# Mutational analysis of a minibinder against MraZ

The target is the transcriptional regulator MraZ from the Microgenomates group.

Target sequence: MSRTGSPTAFIGRYYHALEQKGRLSIPALFRPAFGPTAVITRGLDGCLFLLPLKVWDQLVQTTSRLPLTQKRARAWVRLLANHASLVSFDRLGRIQLPDYLRETARLRKQVTIVGSLDRLEIWDATRYRDYLRETEAQAETIAESLTEVHES

Starting binder sequence: SIAEALREGPPLSFSQLVFLFRFLVLEAEDEEDEEENEELTRAFAEIAKDHPPEHQEAFRRLAAQ

Co-folded model of the target and the binder:
């Protein structure tokens, strides 16, 4: 029985290299929160989201209530059903990123894995650095965003 | 409607709220239904009221784009 029955907060930044065939090592400390499989999908701001199955199930549950007679609801369902993939962790704790998702996030060799409380985000390292630089430039107006620290 | 489904659905974390709002409202390609955009924005704002004040403010800034 795993000790990770409750979601563990995902925090920190981890610098990894994309390996052959799009394999990416996931920090070992996060693997119990995922179990043997996870969902990889298109994220926000040009990154990918790596979701525990429990988080994915919550999104699916919300999605199942949407009225499919509406164009927006169908577009959302297509995003989830057609652009997300189940990925399994191999013995070395690596996942294989689908080609189309690597292309969507424009991943190159250097990757940054970022904890984002309920998920991991996978970024091209240069684009993440640029994103942080832009966010820091705006920090004077949102410096009071003091809640991103380790308190929950 | 989408708004009704969101209000009656399971609680959303803030990150899920932002993901859905950005996709369903902000990144909708056309504005053929401006009334629905406004209805959805109001629905998301109501859901956001269950979140801490700093998240409510972050949502307001996002919705004002």

All structures and effects on binding are computational predictions of the interface, not measurements.

## 1. Arg22Leu

With Arg22Leu in place, the binder is predicted to bind worse than the starting design, which is the current lead. Arg22, in binder helix 2, lies against target Leu44 and forms a salt bridge with target Asp45. The mutant cannot be placed reliably, possibly because leucine has no charge to pair with the aspartate. Arg22 is kept.

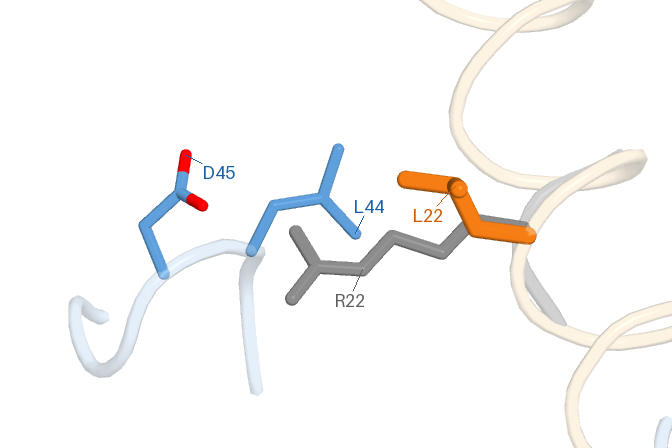
Arg22Leu laid onto the earlier pose near target Leu44 and Asp45, with the old side chain gray, the new one orange and target residues blue. The close-ups each come from a single predicted structure, whose polar contacts are dashed; the description keeps to bonds found in a majority of the models.

## 2. Asn37Thr

Asn37Thr makes no appreciable difference to predicted binding. Asn37, in binder helix 3, hydrogen-bonds to target Arg72, and threonine preserves that bond. Binder Ile2 also gains contact with this arginine, without evident benefit. The mutation is not adopted.

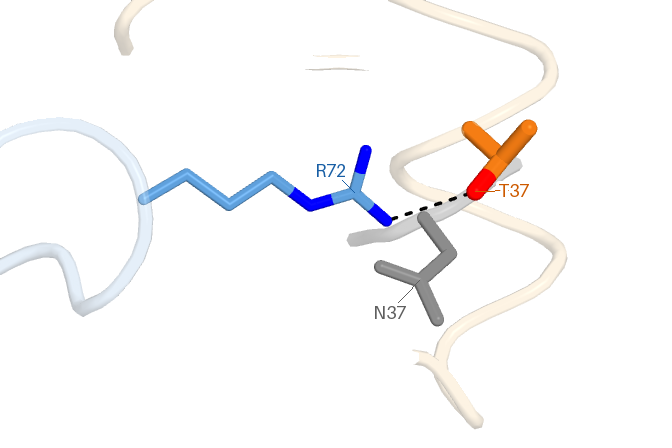
Asn37Thr beside target Arg72.

## 3. Leu12Val and Phe19Gly

Set against the current lead, the Leu12Val/Phe19Gly mutant shows inferior computed binding. Binder loop residue Leu12 rests on target Thr62, while Phe19 in helix 2 occupies a hydrophobic patch formed by target Leu44, Phe49, Trp76 and Leu79. No dependable complex emerges for the mutant. Removal of the aromatic ring is a likely cause, although the two effects are not separated. Both mutations are dropped.

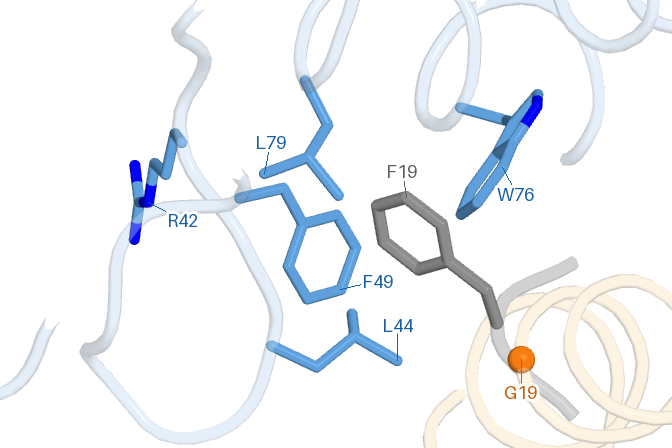
Phe19Gly with target Arg42, Leu44, Phe49, Trp76 and Leu79.

## 4. Asn37Ser

Relative to the current lead, Asn37Ser is predicted to disfavor complex formation. The mutant's placement is uncertain, so the fate of the hydrogen bond to target Arg72 is unknown. Serine shares its hydroxyl with the tolerated threonine, which suggests that side-chain size or shape matters here as well as polarity. Asn37 stays.

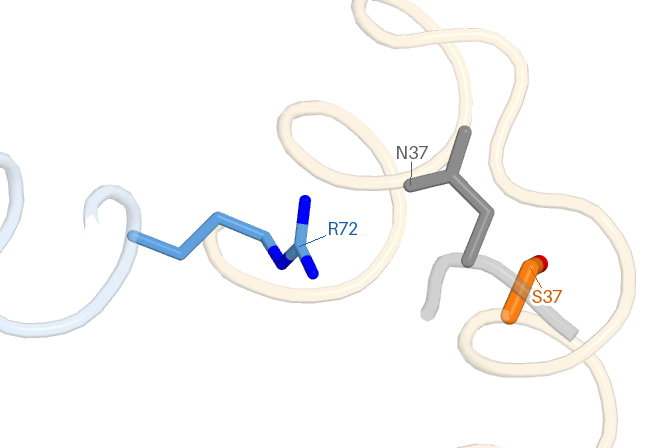
Asn37Ser beside target Arg72.

## 5. Leu6Phe and Val25Ala

The binder is altered by Leu6Phe and Val25Ala, and its modelled grip loosens. Leu6 in binder helix 1 only grazes target Thr62 and Leu66, as Val25 in helix 2 does target Arg72. These marginal contacts do not explain the decline, and the mutant has no well-defined binding mode. Neither mutation is retained.

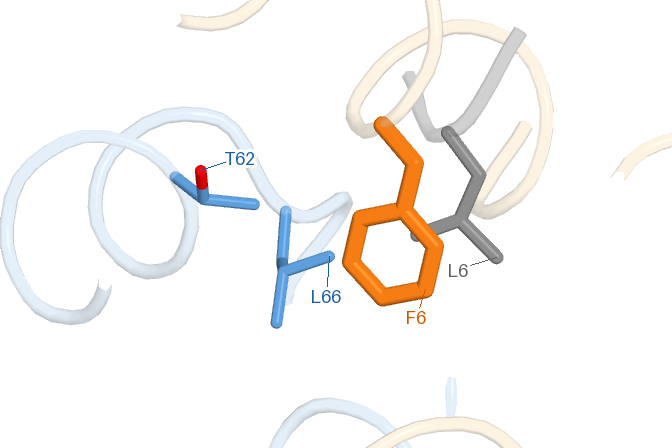
Leu6Phe near target Thr62 and Leu66.

## 6. Leu20Thr and Asn37Tyr

The outcome of Leu20Thr with Asn37Tyr is a large predicted loss of binding. In the current lead, Leu20 of helix 2 sits against target Trp76 and Asn37 bonds to target Arg72; the mutant's contacts cannot be assigned. Threonine may cover the tryptophan poorly and tyrosine may be too bulky beside the arginine, but either could dominate. Both are discarded.

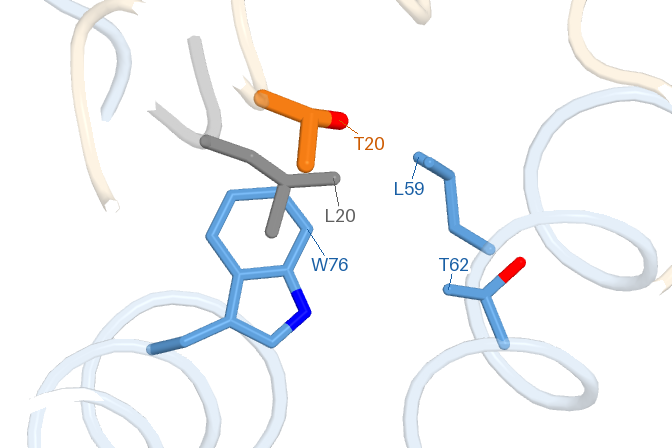
Leu20Thr with target Leu59, Thr62 and Trp76.

## 7. Pro10Leu

Carrying Pro10Leu, the binder is expected to bind less well. Pro10 lies in the loop between binder helices 1 and 2, against target Gln61. The mutant has no trustworthy docked position. Proline restricts backbone motion, so it may hold this loop in a suitable shape that leucine cannot enforce. The current lead is unchanged.

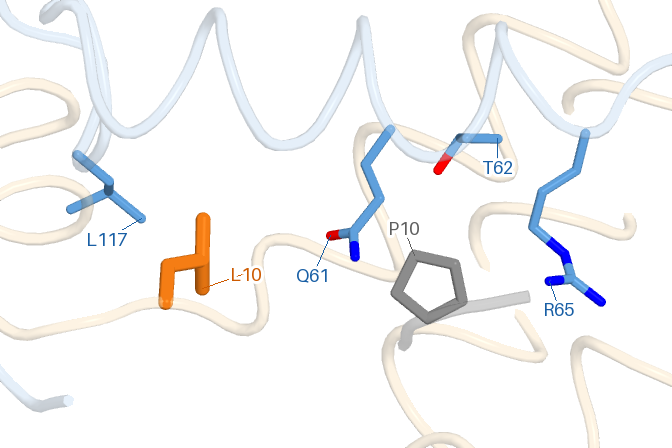
Pro10Leu laid onto the earlier pose, with target Gln61, Thr62, Arg65 and Leu117.

## 8. Glu32Trp

Glu32Trp leaves computed binding about the same. Glu32, in the loop after binder helix 2, has no persistent partner, whereas tryptophan reaches target Arg72 and Ala75. Binder Ile2 also meets that arginine. The added contact brings no evident advantage, and the mutation is not carried forward.

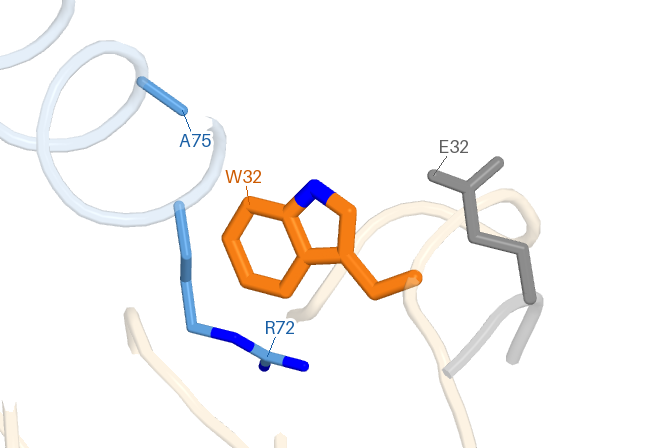
Glu32Trp with target Arg72 and Ala75, the old binder laid onto the new pose.

## 9. Pro10Ser

Compared with the current lead, the Pro10Ser mutant is inferior in predicted binding. The ring that meets target Gln61 is gone, and the complex is too uncertain to interpret. Both a small polar residue and a larger hydrophobic one fall short here, consistent with a need for proline's shape or rigidity. Pro10 is kept.

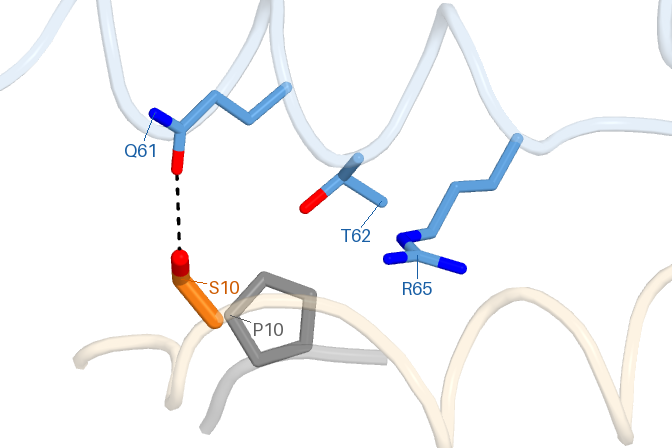
Pro10Ser near target Gln61, Thr62 and Arg65.

## 10. Leu12Ile

Relative to the current lead, Leu12Ile seems to leave modelled complex formation unaffected. Leucine in this binder loop packs against target Thr62, while its isomer only brushes it. Close packing at this spot therefore appears dispensable, at least when hydrophobic bulk is conserved. Leu12 remains.

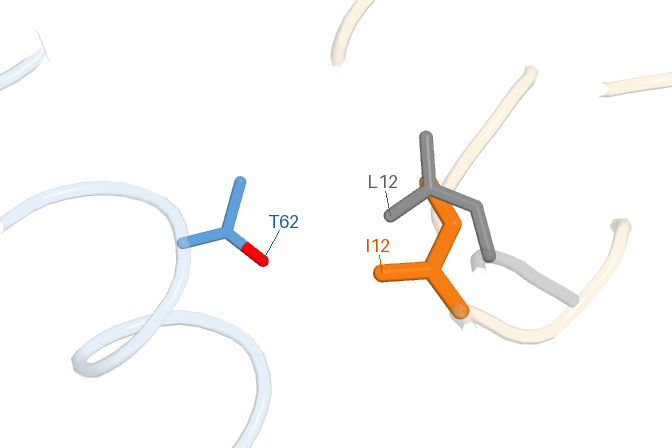
Leu12Ile beside target Thr62.

## 11. Ser15Gly and Phe19Trp

Ser15Gly and Phe19Trp are introduced into binder helix 2, and the predicted grip on the target tightens greatly. Ser15 hydrogen-bonds to target Asp118 and Arg119, whereas glycine bonds only to Arg119, through its backbone. Trp19 keeps the contacts with target Leu44, Phe49 and Trp76, and adds Thr41 and Leu59 in place of Leu79. Binder Gln16 loses its bond to target Gln58.

The larger indole ring plausibly fills the hydrophobic patch more completely, and glycine may allow a close approach, but neither mutation is tested alone. The double mutant becomes the current lead.

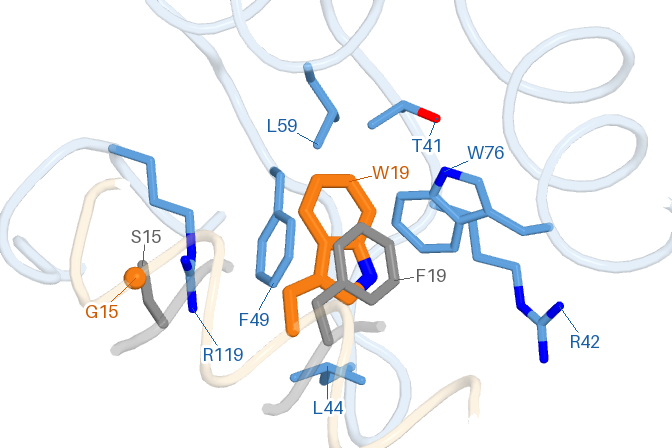
Phe19Trp and Ser15Gly with target Thr41, Leu44, Phe49, Leu59, Trp76 and Arg119.

## 12. Ile2Ala and Leu17Met

The result of Ile2Ala with Leu17Met is a large loss of computed binding. Ile2, in binder helix 1, spans target Pro67, Gln70 and Ala73, but alanine reaches only Pro67. Position 17 in helix 2 makes no lasting target contact with either side chain, and binder Glu36 gains a hydrogen bond to target Gln70. Reduced packing at position 2 is the likelier cause, though methionine could affect the binder's fold. Both mutations are dropped.

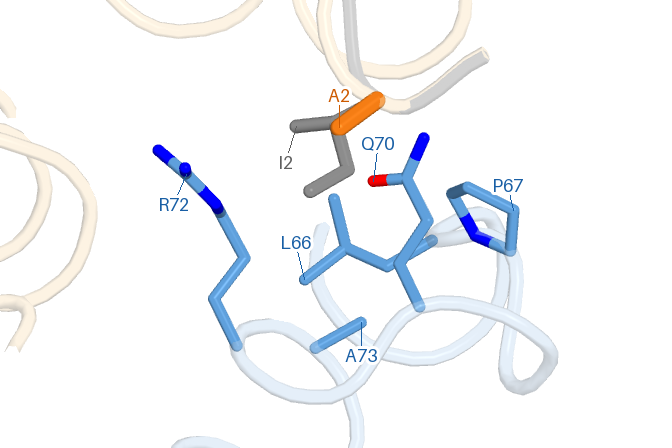
Ile2Ala with target Leu66, Pro67, Gln70, Arg72 and Ala73.

## 13. Gln16Tyr and Val25Tyr

Gln16Tyr and Val25Tyr together make predicted binding much weaker. Gln16, in binder helix 2, bonds to the backbone of target Val55 and touches Leu59. Tyr16 instead bonds to the backbone of target Asp118 and contacts Leu51, Val55, Leu59, Asp118 and Arg119. Binder Tyr25 loses valine's faint contact with target Arg72.

Elsewhere, binder Ile2 trades target Gln70 and Ala73 for Leu66, binder Trp19 loses target Leu59, and binder Pro10 and Leu12 meet target Gln58. The added bulk may unsettle existing packing, although neither tyrosine can be singled out. Neither is kept.

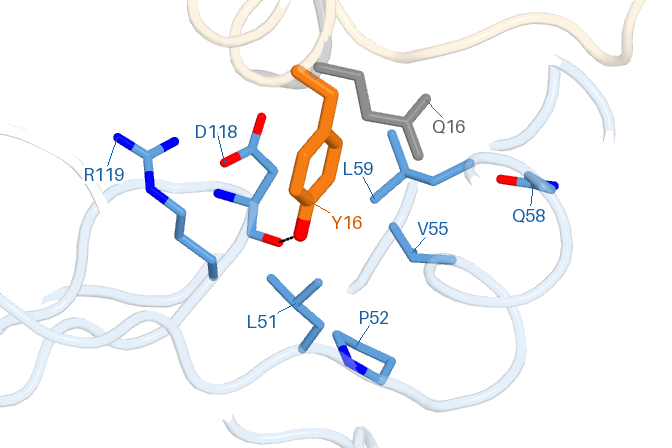
Gln16Tyr with target Leu51, Val55, Gln58, Leu59, Asp118 and Arg119.

## 14. Ile2Ser

Against the current lead, Ile2Ser is predicted to disfavor complex formation strongly. Serine lacks the hydrocarbon surface that isoleucine lays across target Pro67, Gln70 and Ala73, and no reliable bound arrangement is found. This single mutation supports the inference that binder position 2 needs hydrophobic bulk. Ile2 stays.

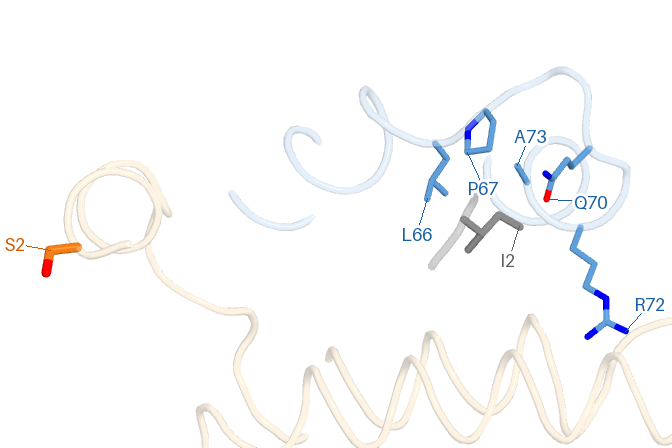
Ile2Ser laid onto the earlier pose, with target Leu66, Pro67, Gln70, Arg72 and Ala73.

## 15. Leu24Gln

The binder receives Leu24Gln, and its modelled hold loosens sharply. Leu24, in binder helix 2, lies against target Arg72 and bonds to it through the binder backbone. Glutamine keeps both interactions and adds a bond to the arginine's backbone, while binder Ile2 also reaches that residue. The contacts do not explain the loss; the cost of burying a polar amide is one possibility. Leu24 is retained.

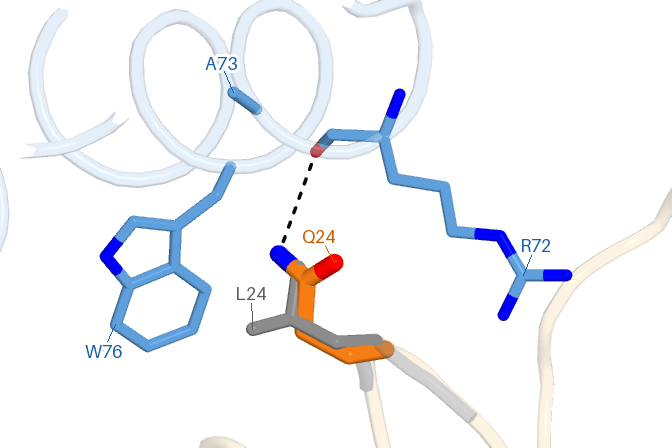
Leu24Gln with target Arg72, Ala73 and Trp76.

## 16. Leu24Met

The outcome of Leu24Met is no real change in predicted binding. Methionine preserves the backbone hydrogen bond to target Arg72, while its side chain moves its packing to target Trp76. Taken with the glutamine mutant, this suggests that nonpolar character matters more here than exact shape. The current lead stands.

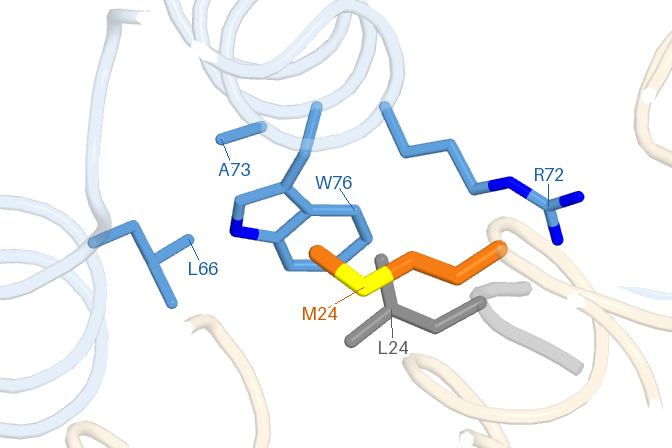
Leu24Met with target Leu66, Arg72, Ala73 and Trp76.

## 17. Gln16Asn

With Gln16Asn in place, the binder is predicted to bind better. Asparagine keeps the bond to the backbone of target Val55 and the contact with Leu59, and adds hydrogen bonds to target Gln58 and Arg119. The backbones of binder Pro11 and Ser13 now also bond to target Gln58, and binder Phe14 meets target Leu117. An amide shorter by one methylene appears to fit this polar site better and let the adjoining loop settle. This mutant becomes the current lead.

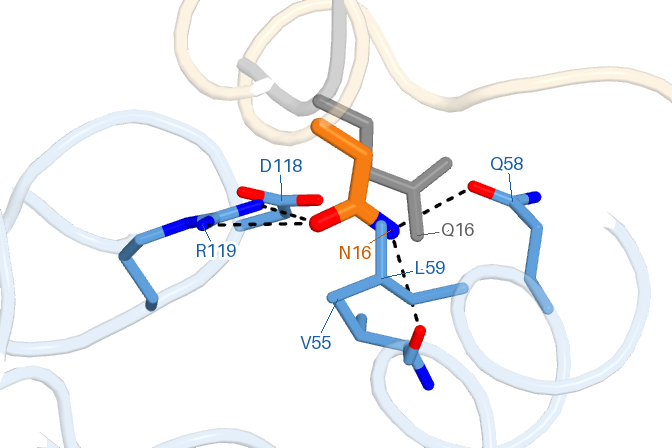
Gln16Asn with target Val55, Gln58, Leu59, Asp118 and Arg119.

## 18. Pro11Ile and Ser13Gln

Pro11Ile and Ser13Gln make computed binding much weaker. Both binder loop positions lose their backbone bonds to target Gln58. Ile11 has no stable partner, and Gln13 merely rests against Gln58, without serine's bond to target Asp118.

The binder also shifts: its Ile2 leaves target Pro67, Gln70 and Ala73, its Phe23 meets target Leu44, and its Glu36 reaches target Gln70 and the Lys71 backbone. The loop may therefore help orient the whole binder, though the individual effects are unresolved. Both mutations are discarded.

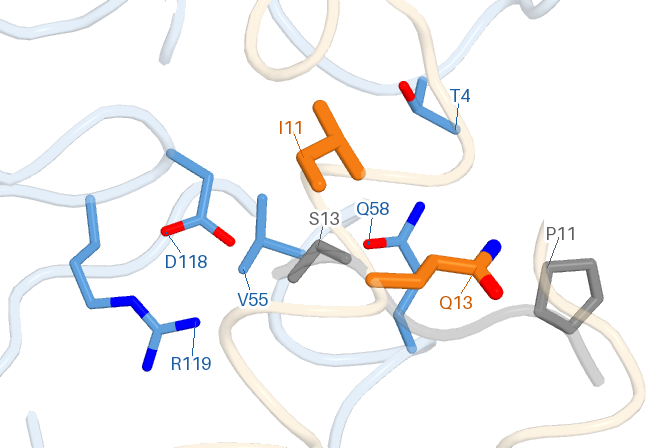
Ser13Gln and Pro11Ile with target Thr4, Val55, Gln58, Asp118 and Arg119.

## 19. Gly15Trp

Set against the current lead, the Gly15Trp mutant shows far inferior predicted binding. Gly15, early in binder helix 2, just skims target Leu117, Asp118 and Arg119. Tryptophan gains a bond to the backbone of target Ser116, but binder Glu8 and Pro11 lose their backbone bonds to target Arg65 and Gln58, respectively, and binder Leu12 leaves target Thr62. The large ring probably pries the neighboring loop away. Gly15 is kept.

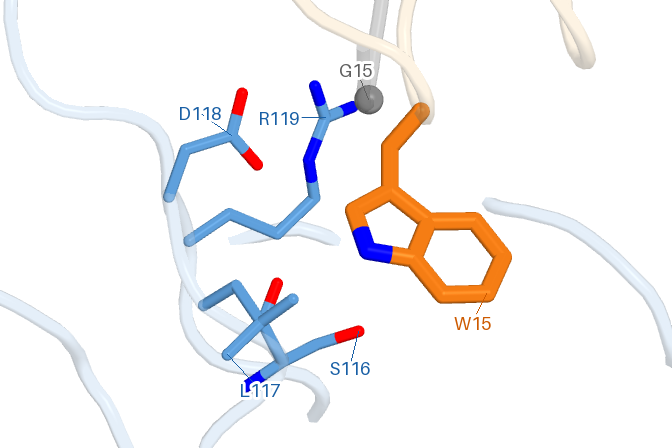
Gly15Trp with target Ser116, Leu117, Asp118 and Arg119.

## Final design

The best design carries Ser15Gly, Gln16Asn and Phe19Trp. It is predicted to bind far better than the starting design, and its interface is modelled with confidence.

Final binder sequence: SIAEALREGPPLSFGNLVWLFRFLVLEAEDEEDEEENEELTRAFAEIAKDHPPEHQEAFRRLAAQ

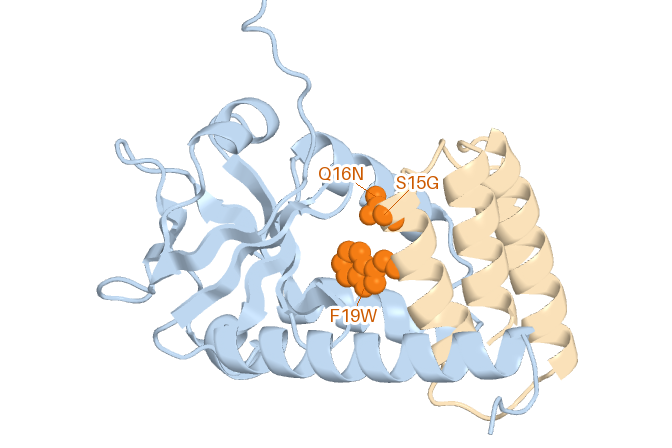
The final complex, with the target pale blue, the binder pale orange and the side chains that differ from the start as orange spheres.

## What the predictions favor

The predictions favor an interface centered on binder helix 2, with a large aromatic residue at position 19 against target Leu44, Phe49, Leu59 and Trp76. Tryptophan there, paired with glycine at 15, fares best. Binder Leu20 and Phe23 extend this nonpolar face, and position 24 suits leucine or methionine. A short amide at binder position 16 serves the polar site at target Gln58 and Arg119, while arginine at 22 complements target Asp45.

On the binder's flanks, the predictions favor hydrophobic bulk at position 2, a loop retaining Pro10, Pro11 and Ser13, and asparagine or threonine at 37 to bond with target Arg72. They argue against serine at 2 or 37, glutamine at 24, leucine at 22, replacement of Pro10, and bulky rings at 15 and probably 16. Extra contacts alone are a poor guide, since several mutants gain them while predicted binding stays level or falls.